Redesigning a minibinder against RNA polymerase sigma-70 factor

The target, from the sigma-70 factor of Rhodospirillales: MQSGTPETDAALLRRIKAGDAAATALLVDQYLDRIVSYAFRMLSDRAEAEDVAQDTFIRLWRNLDKWRAEAPLIHWLHRVAYNLCIDRLRKKKPVSLEVTGEPADPFQNPAAALLGVELSEAVRAAIEELPDRQRAAIVFVHQEGMGNIETAAIMEISVEAVESLLSRGRRALRKSLAALRPELEGEI

The starting minibinder, 65 residues long: MFEDLSKEQRKIILKAQALVQLKLIRNRGGSEEKKKEIIEEYIKIGEKFPGFSPEEPKEVFKPFI

Folding the sequences together gives this model.
């Protein structure tokens, strides 16, 4: 039986509810690192990402009776983590700090024509500048490898809304990276 | 924090969350003192429940420490 199916997840959760510590260890080993990684990509802060992961698992433990084997448990965990990340991001943003304008620097900077390390940092910084829901859709699809239907279910929006968020997010990323490094126009 | 839960549910949650915390500490290379503190706190809380064995945490947490 393959791990990570609704059936194997349900079996683990039944054992955990009965107090089986080995089942708990298996589930934590299977899912914790993925949730930490997701939260880190959303928050860019390791301590906050670990706090989100801890809170996500606290939510799981309190709801062992309520989880239904209709989809893999990782989808439910991602939904909880997504909502916790969005809540944290909204608390950090005073209303007046939301940036809606473009940077004032249209010039390419040839002296900083750049090493691969600086390209990776530029991509990360560009993702961090996306509006929160565009960032979440980009991270689910392009970094977690989820399909649009899965992403829509997790974010609790329509597939069309996911496609719109992805279209806008990809456009913003292309614009940010092209403005910085025209000669580095590759796929993002 | 878990006052609305049964004693048995709280025991399950405390054990499960200690495993989460230990794995996070291991992933970042945390100190042996911090691991001991987590295990000791779990034992201190667990001793309040009937049927608790202090040897259970040592066996359960061994792979994470």
């Amino acid at each position: 039986m393959q791990s990570g199916t609704p059936e194997t997840d349900a079996a683990l959760l039944r054992r955990i509810k009965a107090g089986d510590a080995a089942a708990t260890a298996l589930l934590v080993d299977q899912y914790l690192d993925r949730i930490v990684s997701y939260a880190f990509r959303m928050l860019s802060d390791r301590a906050e990402a670990e706090d989100v992961a801890q809170d996500t698992f606290i939510r799981l433990w309190r709801n062992l009776d309520k989880w239904r084997a209709e989809a893999p448990l990782i989808h439910w965990l991602h939904r909880v983590a997504y909502n916790l990340c969005i809540d944290r991001l909204r608390k950090k943003k005073p209303v007046s700090l939301e940036v809606t304008g473009e940077p004032a620097d249209p010039f390419q900077n040839p002296a900083a024509a750049l090493l691969g390390v600086e390209l990776s940092e530029a991509v990360r910084a560009a993702i961090e500048e996306l509006p929160d829901r565009q960032r979440a859709a980009i991270v689910f699809v392009h970094q977690e490898g989820m399909g649009n239907i899965e992403t829509a279910a997790i974010m609790e929006i329509s597939v069309e809304a996911v496609e719109s968020l992805l279209s806008r997010g990809r456009r913003a990323l292309r614009k940010s990276l092209a403005a910085l490094r025209p000669e580095l126009e590759g796929e993002i | 924090m878990f006052e609305d839960l049964s004693k048995e549910q709280r025991k399950i949650i405390l054990k499960a969350q200690a495993l989460v915390q230990l794995k996070l500490i291991r992933n970042r290379g945390g100190s042996e003192e911090k691991k001991k503190e987590i295990i000791e706190e779990y034992i201190k809380i667990g001793e309040k429940f009937p049927g608790f064995s202090p040897e259970e945490p040592k066996e359960v947490f061994k792979p994470f420490i």

The site is mostly helical. Target residues V28, L32, F57, I58 and W61 form a hydrophobic surface, bordered by acidic D29, D33 and E50, basic R62, and the small residues G19, A21, T24 and A25. The binder meets it mainly with its first helix. Every structure and binding outcome described here comes from computational prediction, not from measurement.

1. The first mutant makes the replacements K15A and Q17L in helix 1, and is predicted to be harmful relative to the start. Alanine gives up the lysine's hydrogen bond to the backbone of target G19 and its contact with A21. Leucine still meets target I58 but cannot hydrogen-bond to W61 or the Q54 backbone. Either loss could matter, and the starting design stays.

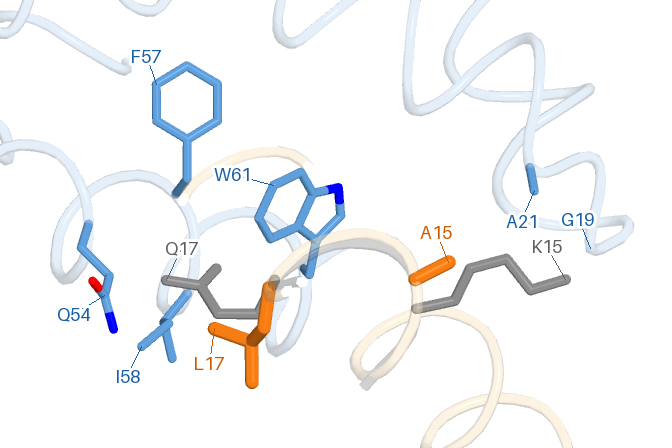
Q17L and K15A near target G19, A21, Q54, I58 and W61, with old side chains gray, new ones orange and target residues blue. Dashes in these pictures mark polar contacts in a single prediction; the text follows the consensus of the predictions, so the two can differ.

2. Together, I13Y, A16G and P63Q are predicted to be helpful. Tyrosine keeps the isoleucine's contacts with target W61 and R62 and also reaches I58. Glycine only grazes target W61, where alanine rested, and Q63 in helix 3 just brushes target A25. The broad ring may cover the hydrophobic surface better, though its contribution is not isolated. All three replacements enter the best design so far.

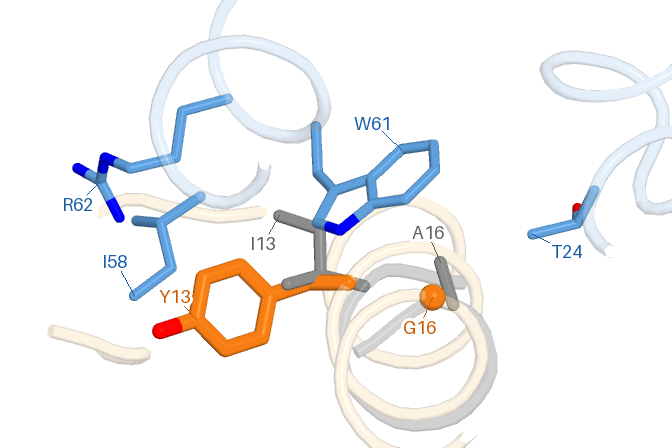
I13Y and A16G beside target T24, I58, W61 and R62.

3. Pairing N27Y with Q63M is predicted to be harmful. Tyrosine preserves the asparagine's hydrogen bond to target D33 and also leans against that residue, while methionine finds target A21. These apparent gains do not explain the setback, and neither replacement is kept.

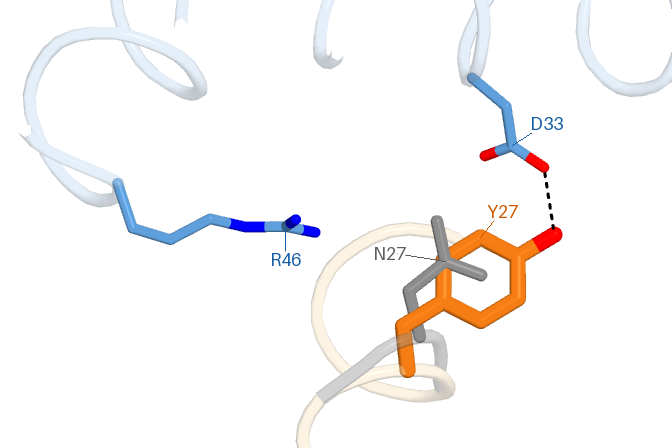
N27Y with target D33 and R46.

4. The mutant carrying N27F and R28M is predicted to be very harmful and is dropped. Beforehand, binder N27 hydrogen-bonds to target D33, and binder R28 forms a salt bridge with target E50. The mutant cannot be placed reliably on the target, so its contacts are unknown. Nonpolar side chains plausibly leave these carboxylates without partners.

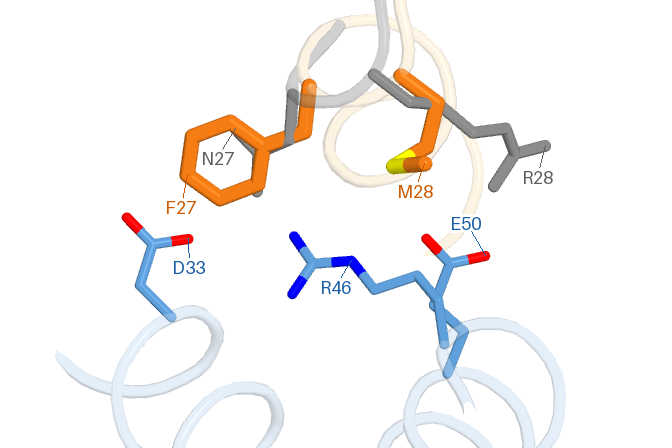
R28M and N27F with target D33, R46 and E50.

5. For G16Y with Q17F, the predicted effect is severely harmful, and neither is retained. Binder G16 lies close to target T24, V28 and W61, while binder Q17 hydrogen-bonds to target W61 and the I58 backbone. No trustworthy binding geometry emerges for the mutant. Adjacent aromatic rings may crowd this spot, and phenylalanine cannot reproduce the glutamine's hydrogen bonds.

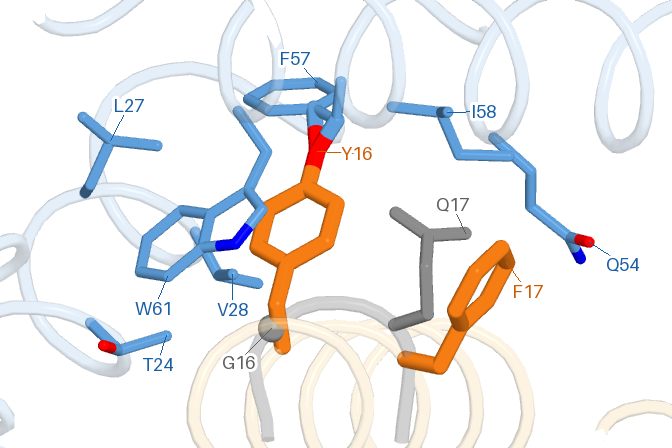
G16Y and Q17F with target T24, V28, Q54, I58 and W61.

6. Y13L and K23A are predicted to be harmless, though they bring no gain and are not adopted. Leucine holds on to target W61 and R62 but loses I58. Alanine gives up salt bridges with target D29 and D33 and most of its contact with V28 and L32. Those bridges may contribute little overall, since charged groups must shed water to pair.

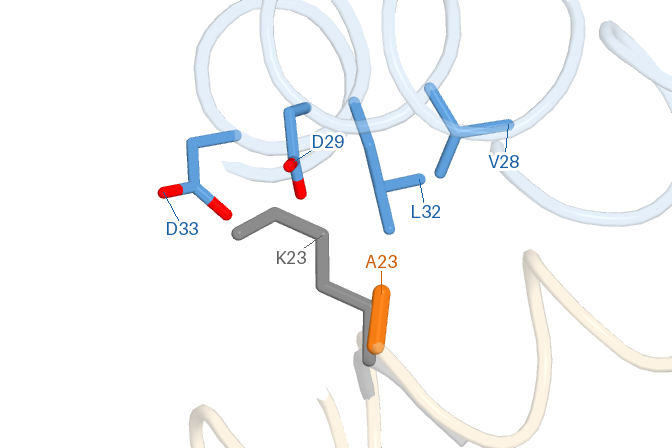
K23A facing target V28, D29, L32 and D33.

7. The combination of L19M, L24N and E56Y is predicted to be harmful and is set aside. Methionine keeps target T24 and A25 and adds A21, which binder position 56 in helix 3 no longer reaches. Asparagine retains target E50 but loses L32 and Q54. A shorter, polar residue probably suits this hydrophobic edge less well, although the other replacements may share the blame.

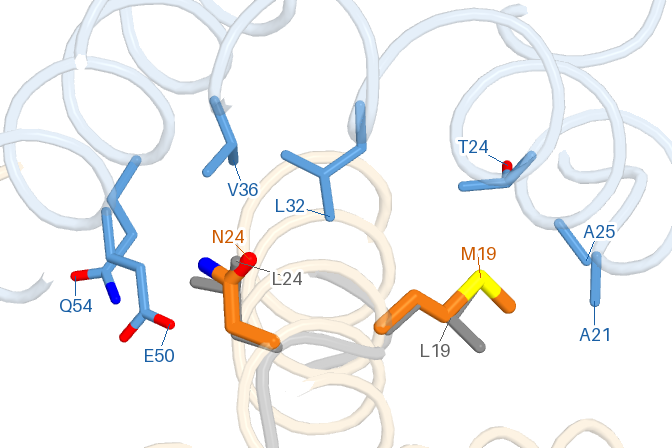
L19M and L24N near target A21, T24, A25, L32, E50 and Q54.

8. With M1V and K15N, the prediction is a harmless change, so the best design so far stands. Binder residue 1 trades a packing contact with target R62 for a hydrogen bond from its own backbone. Asparagine loses the bond to target G19 and only skims A21 and T24, suggesting that this bond is dispensable.

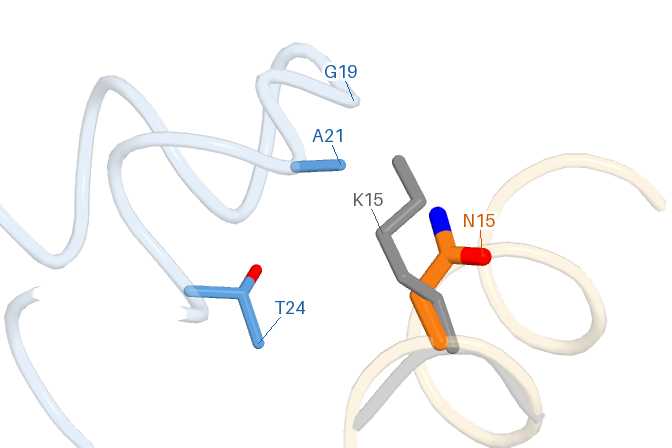
K15N beside target G19, A21 and T24.

9. D4E plus Y13F is predicted to be harmless, with no advantage to carry forward. Glutamate, in the binder's opening loop, keeps the charge but loses the salt bridge to target R62. Phenylalanine meets target I58, W61 and R62 just as tyrosine does, so the hydroxyl appears unnecessary.

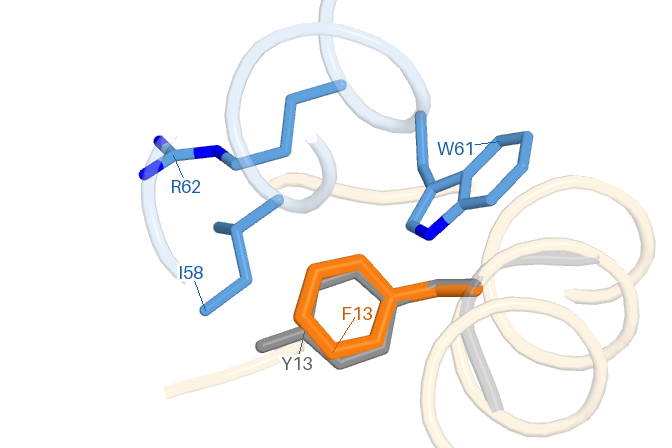
Y13F with target I58, W61 and R62.

10. A mutant combining Q9K, I12L and L19K is predicted to be harmful. Binder K9 gains a salt bridge with target D65, but binder L12 loses target K17, and binder K19 loses target T24. Elsewhere, hydrogen bonds to target Q54 appear, while binder K15 loses its bond to target G19 and binder V60 leaves target A21. The new polar contacts seem not to repay the lost packing, and the mutant is discarded.

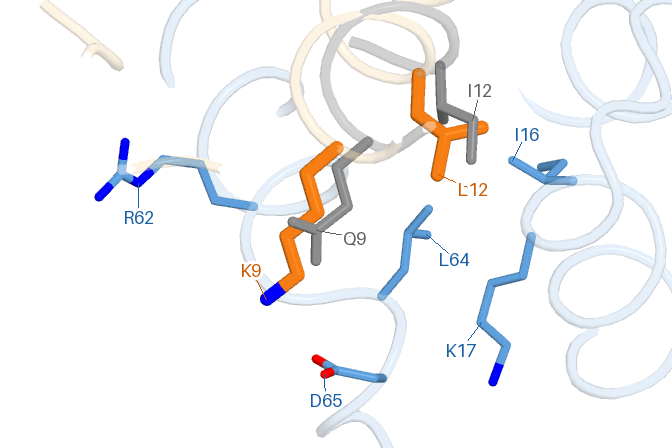
I12L and Q9K near target I16, K17, L64 and D65.

11. L5I and V20Q are predicted to be strongly harmful and go no further. Binder loop position 5 has only a glancing contact with target R62 either way. Binder V20, however, nestles among target V28, L32, Q54 and F57. Glutamine exchanges that fit for hydrogen bonds to target W61 and the Q54 backbone, and binder Q17 loses its hold on target W61 and its packing against I58. A polar group intruding into the hydrophobic center is the likely cause.

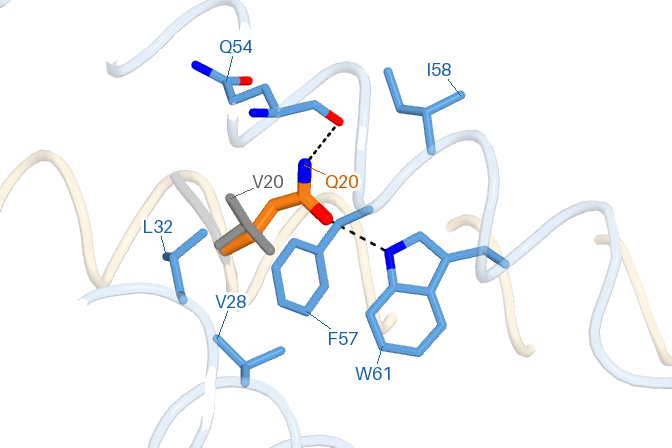
V20Q among target V28, L32, Q54, F57, I58 and W61.

12. Introducing K15R and I43V is predicted to be helpful. Arginine preserves the hydrogen bond to the target's G19 backbone and the contact with A21, and extends to T24. Position 43, in binder helix 2, makes no lasting contact with the target in either form. The gain could come from arginine's longer reach or from a change within the binder, and both replacements are kept.

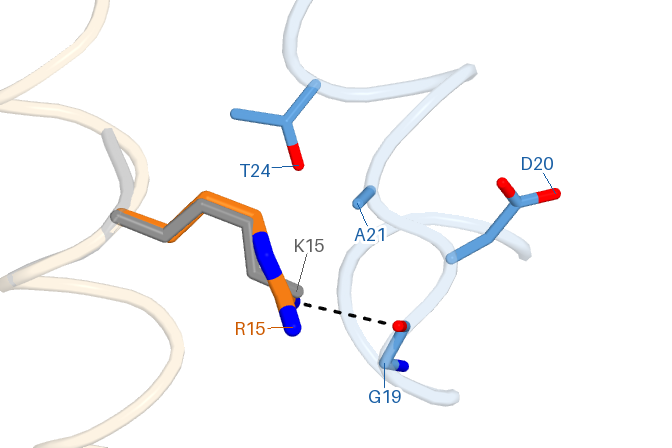
K15R beside target G19, D20, A21 and T24.

13. M1S, L19A and K62E are jointly predicted to be harmful, leaving the best design so far unchanged. Alanine touches target V28 instead of T24 and A25. Target R62 loses its hydrogen bond with binder residue 1 and its salt bridge with binder D4, and binder R15 no longer bonds to target G19. Binder position 62 stays off the interface. Shortening the leucine may let helix 1 settle differently.

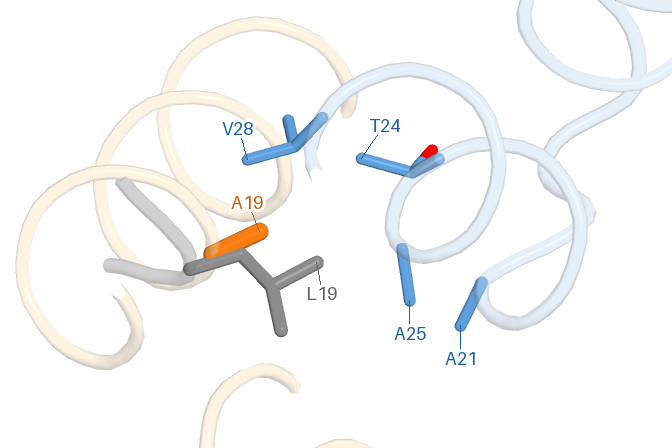
L19A with target A21, T24, A25 and V28.

14. The pair R10A and V60M is predicted to be helpful, and both join the best design so far. Neither new side chain holds a consistent target contact, although the old valine in helix 3 touched target A21. Binder R15 also leaves target T24, binder F64 leaves target A25, and binder K23 loses its salt bridge to target D29. The contacts do not explain the gain, though alanine's preference for helices might contribute.

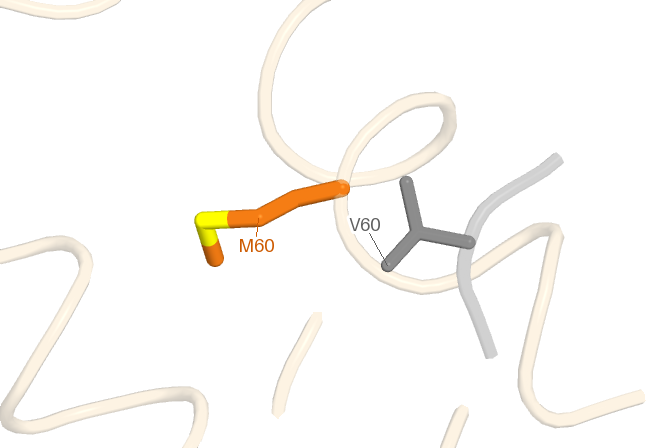
V60M, with the earlier binder overlaid on the new pose and no target residue near enough to draw.

15. Making R15K and F64I is predicted to be harmless but no improvement, so neither is adopted. Lysine only brushes target G19, losing arginine's hydrogen bond there and its contact with A21. Binder position 64 has no persistent target contact before or after. This cautions against crediting arginine alone for the gain in mutant 12.

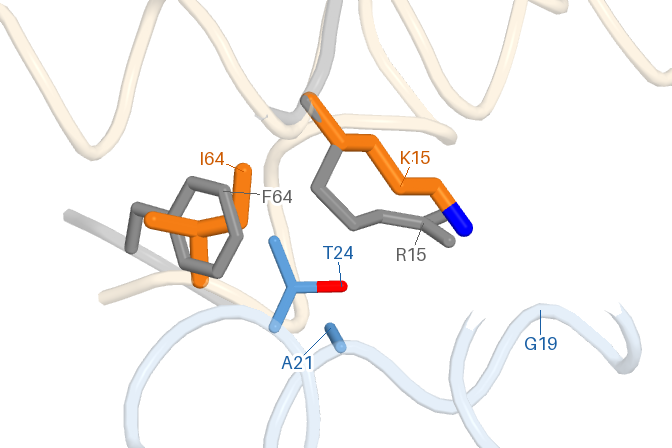
R15K and F64I with target G19, A21 and T24.

The best design overall is mutant 14, which carries R10A, I13Y, K15R, A16G, I43V, V60M and P63Q. It is predicted to be far better than the start, and its interface is modelled with confidence.

Its sequence is: MFEDLSKEQAKIYLRGQALVQLKLIRNRGGSEEKKKEIIEEYVKIGEKFPGFSPEEPKEMFKQFI

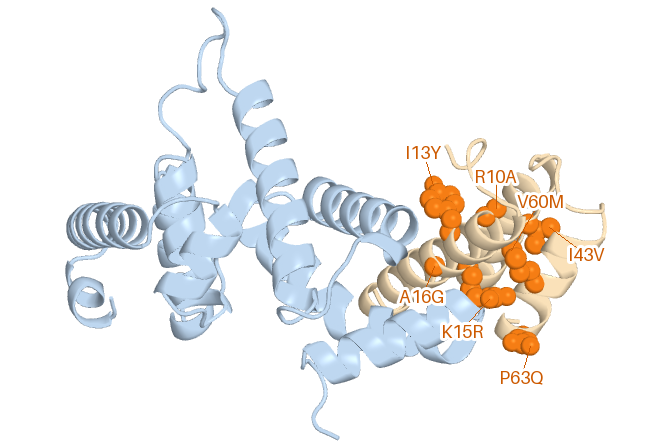
The final complex, with the target pale blue, the binder pale orange and side chains that differ from the start as orange spheres.

Against this target, the predictions favor a binder helix with a hydrophobic center and polar edges. Binder V20 supplies a compact nonpolar side chain for target V28, L32 and F57, flanked by leucines at binder positions 19 and 24. Binder Q17 supplies an amide for target W61 and the nearby backbone, next to a small residue at binder position 16. Position 13 accepts tyrosine, phenylalanine or leucine against target W61. At the acidic edge, binder N27 and R28 offer a hydrogen-bond donor and a positive charge to target D33 and E50.

The salt bridges of binder D4 and K23 and the hydrogen bond from position 15 look more negotiable. The predictions disfavor polar residues at binder positions 20 and 24, a charged or very short residue at 19, bulky rings at 16 and 17, and nonpolar replacements at 17, 27 and 28. Because every mutant combines replacements, each of these preferences remains an inference.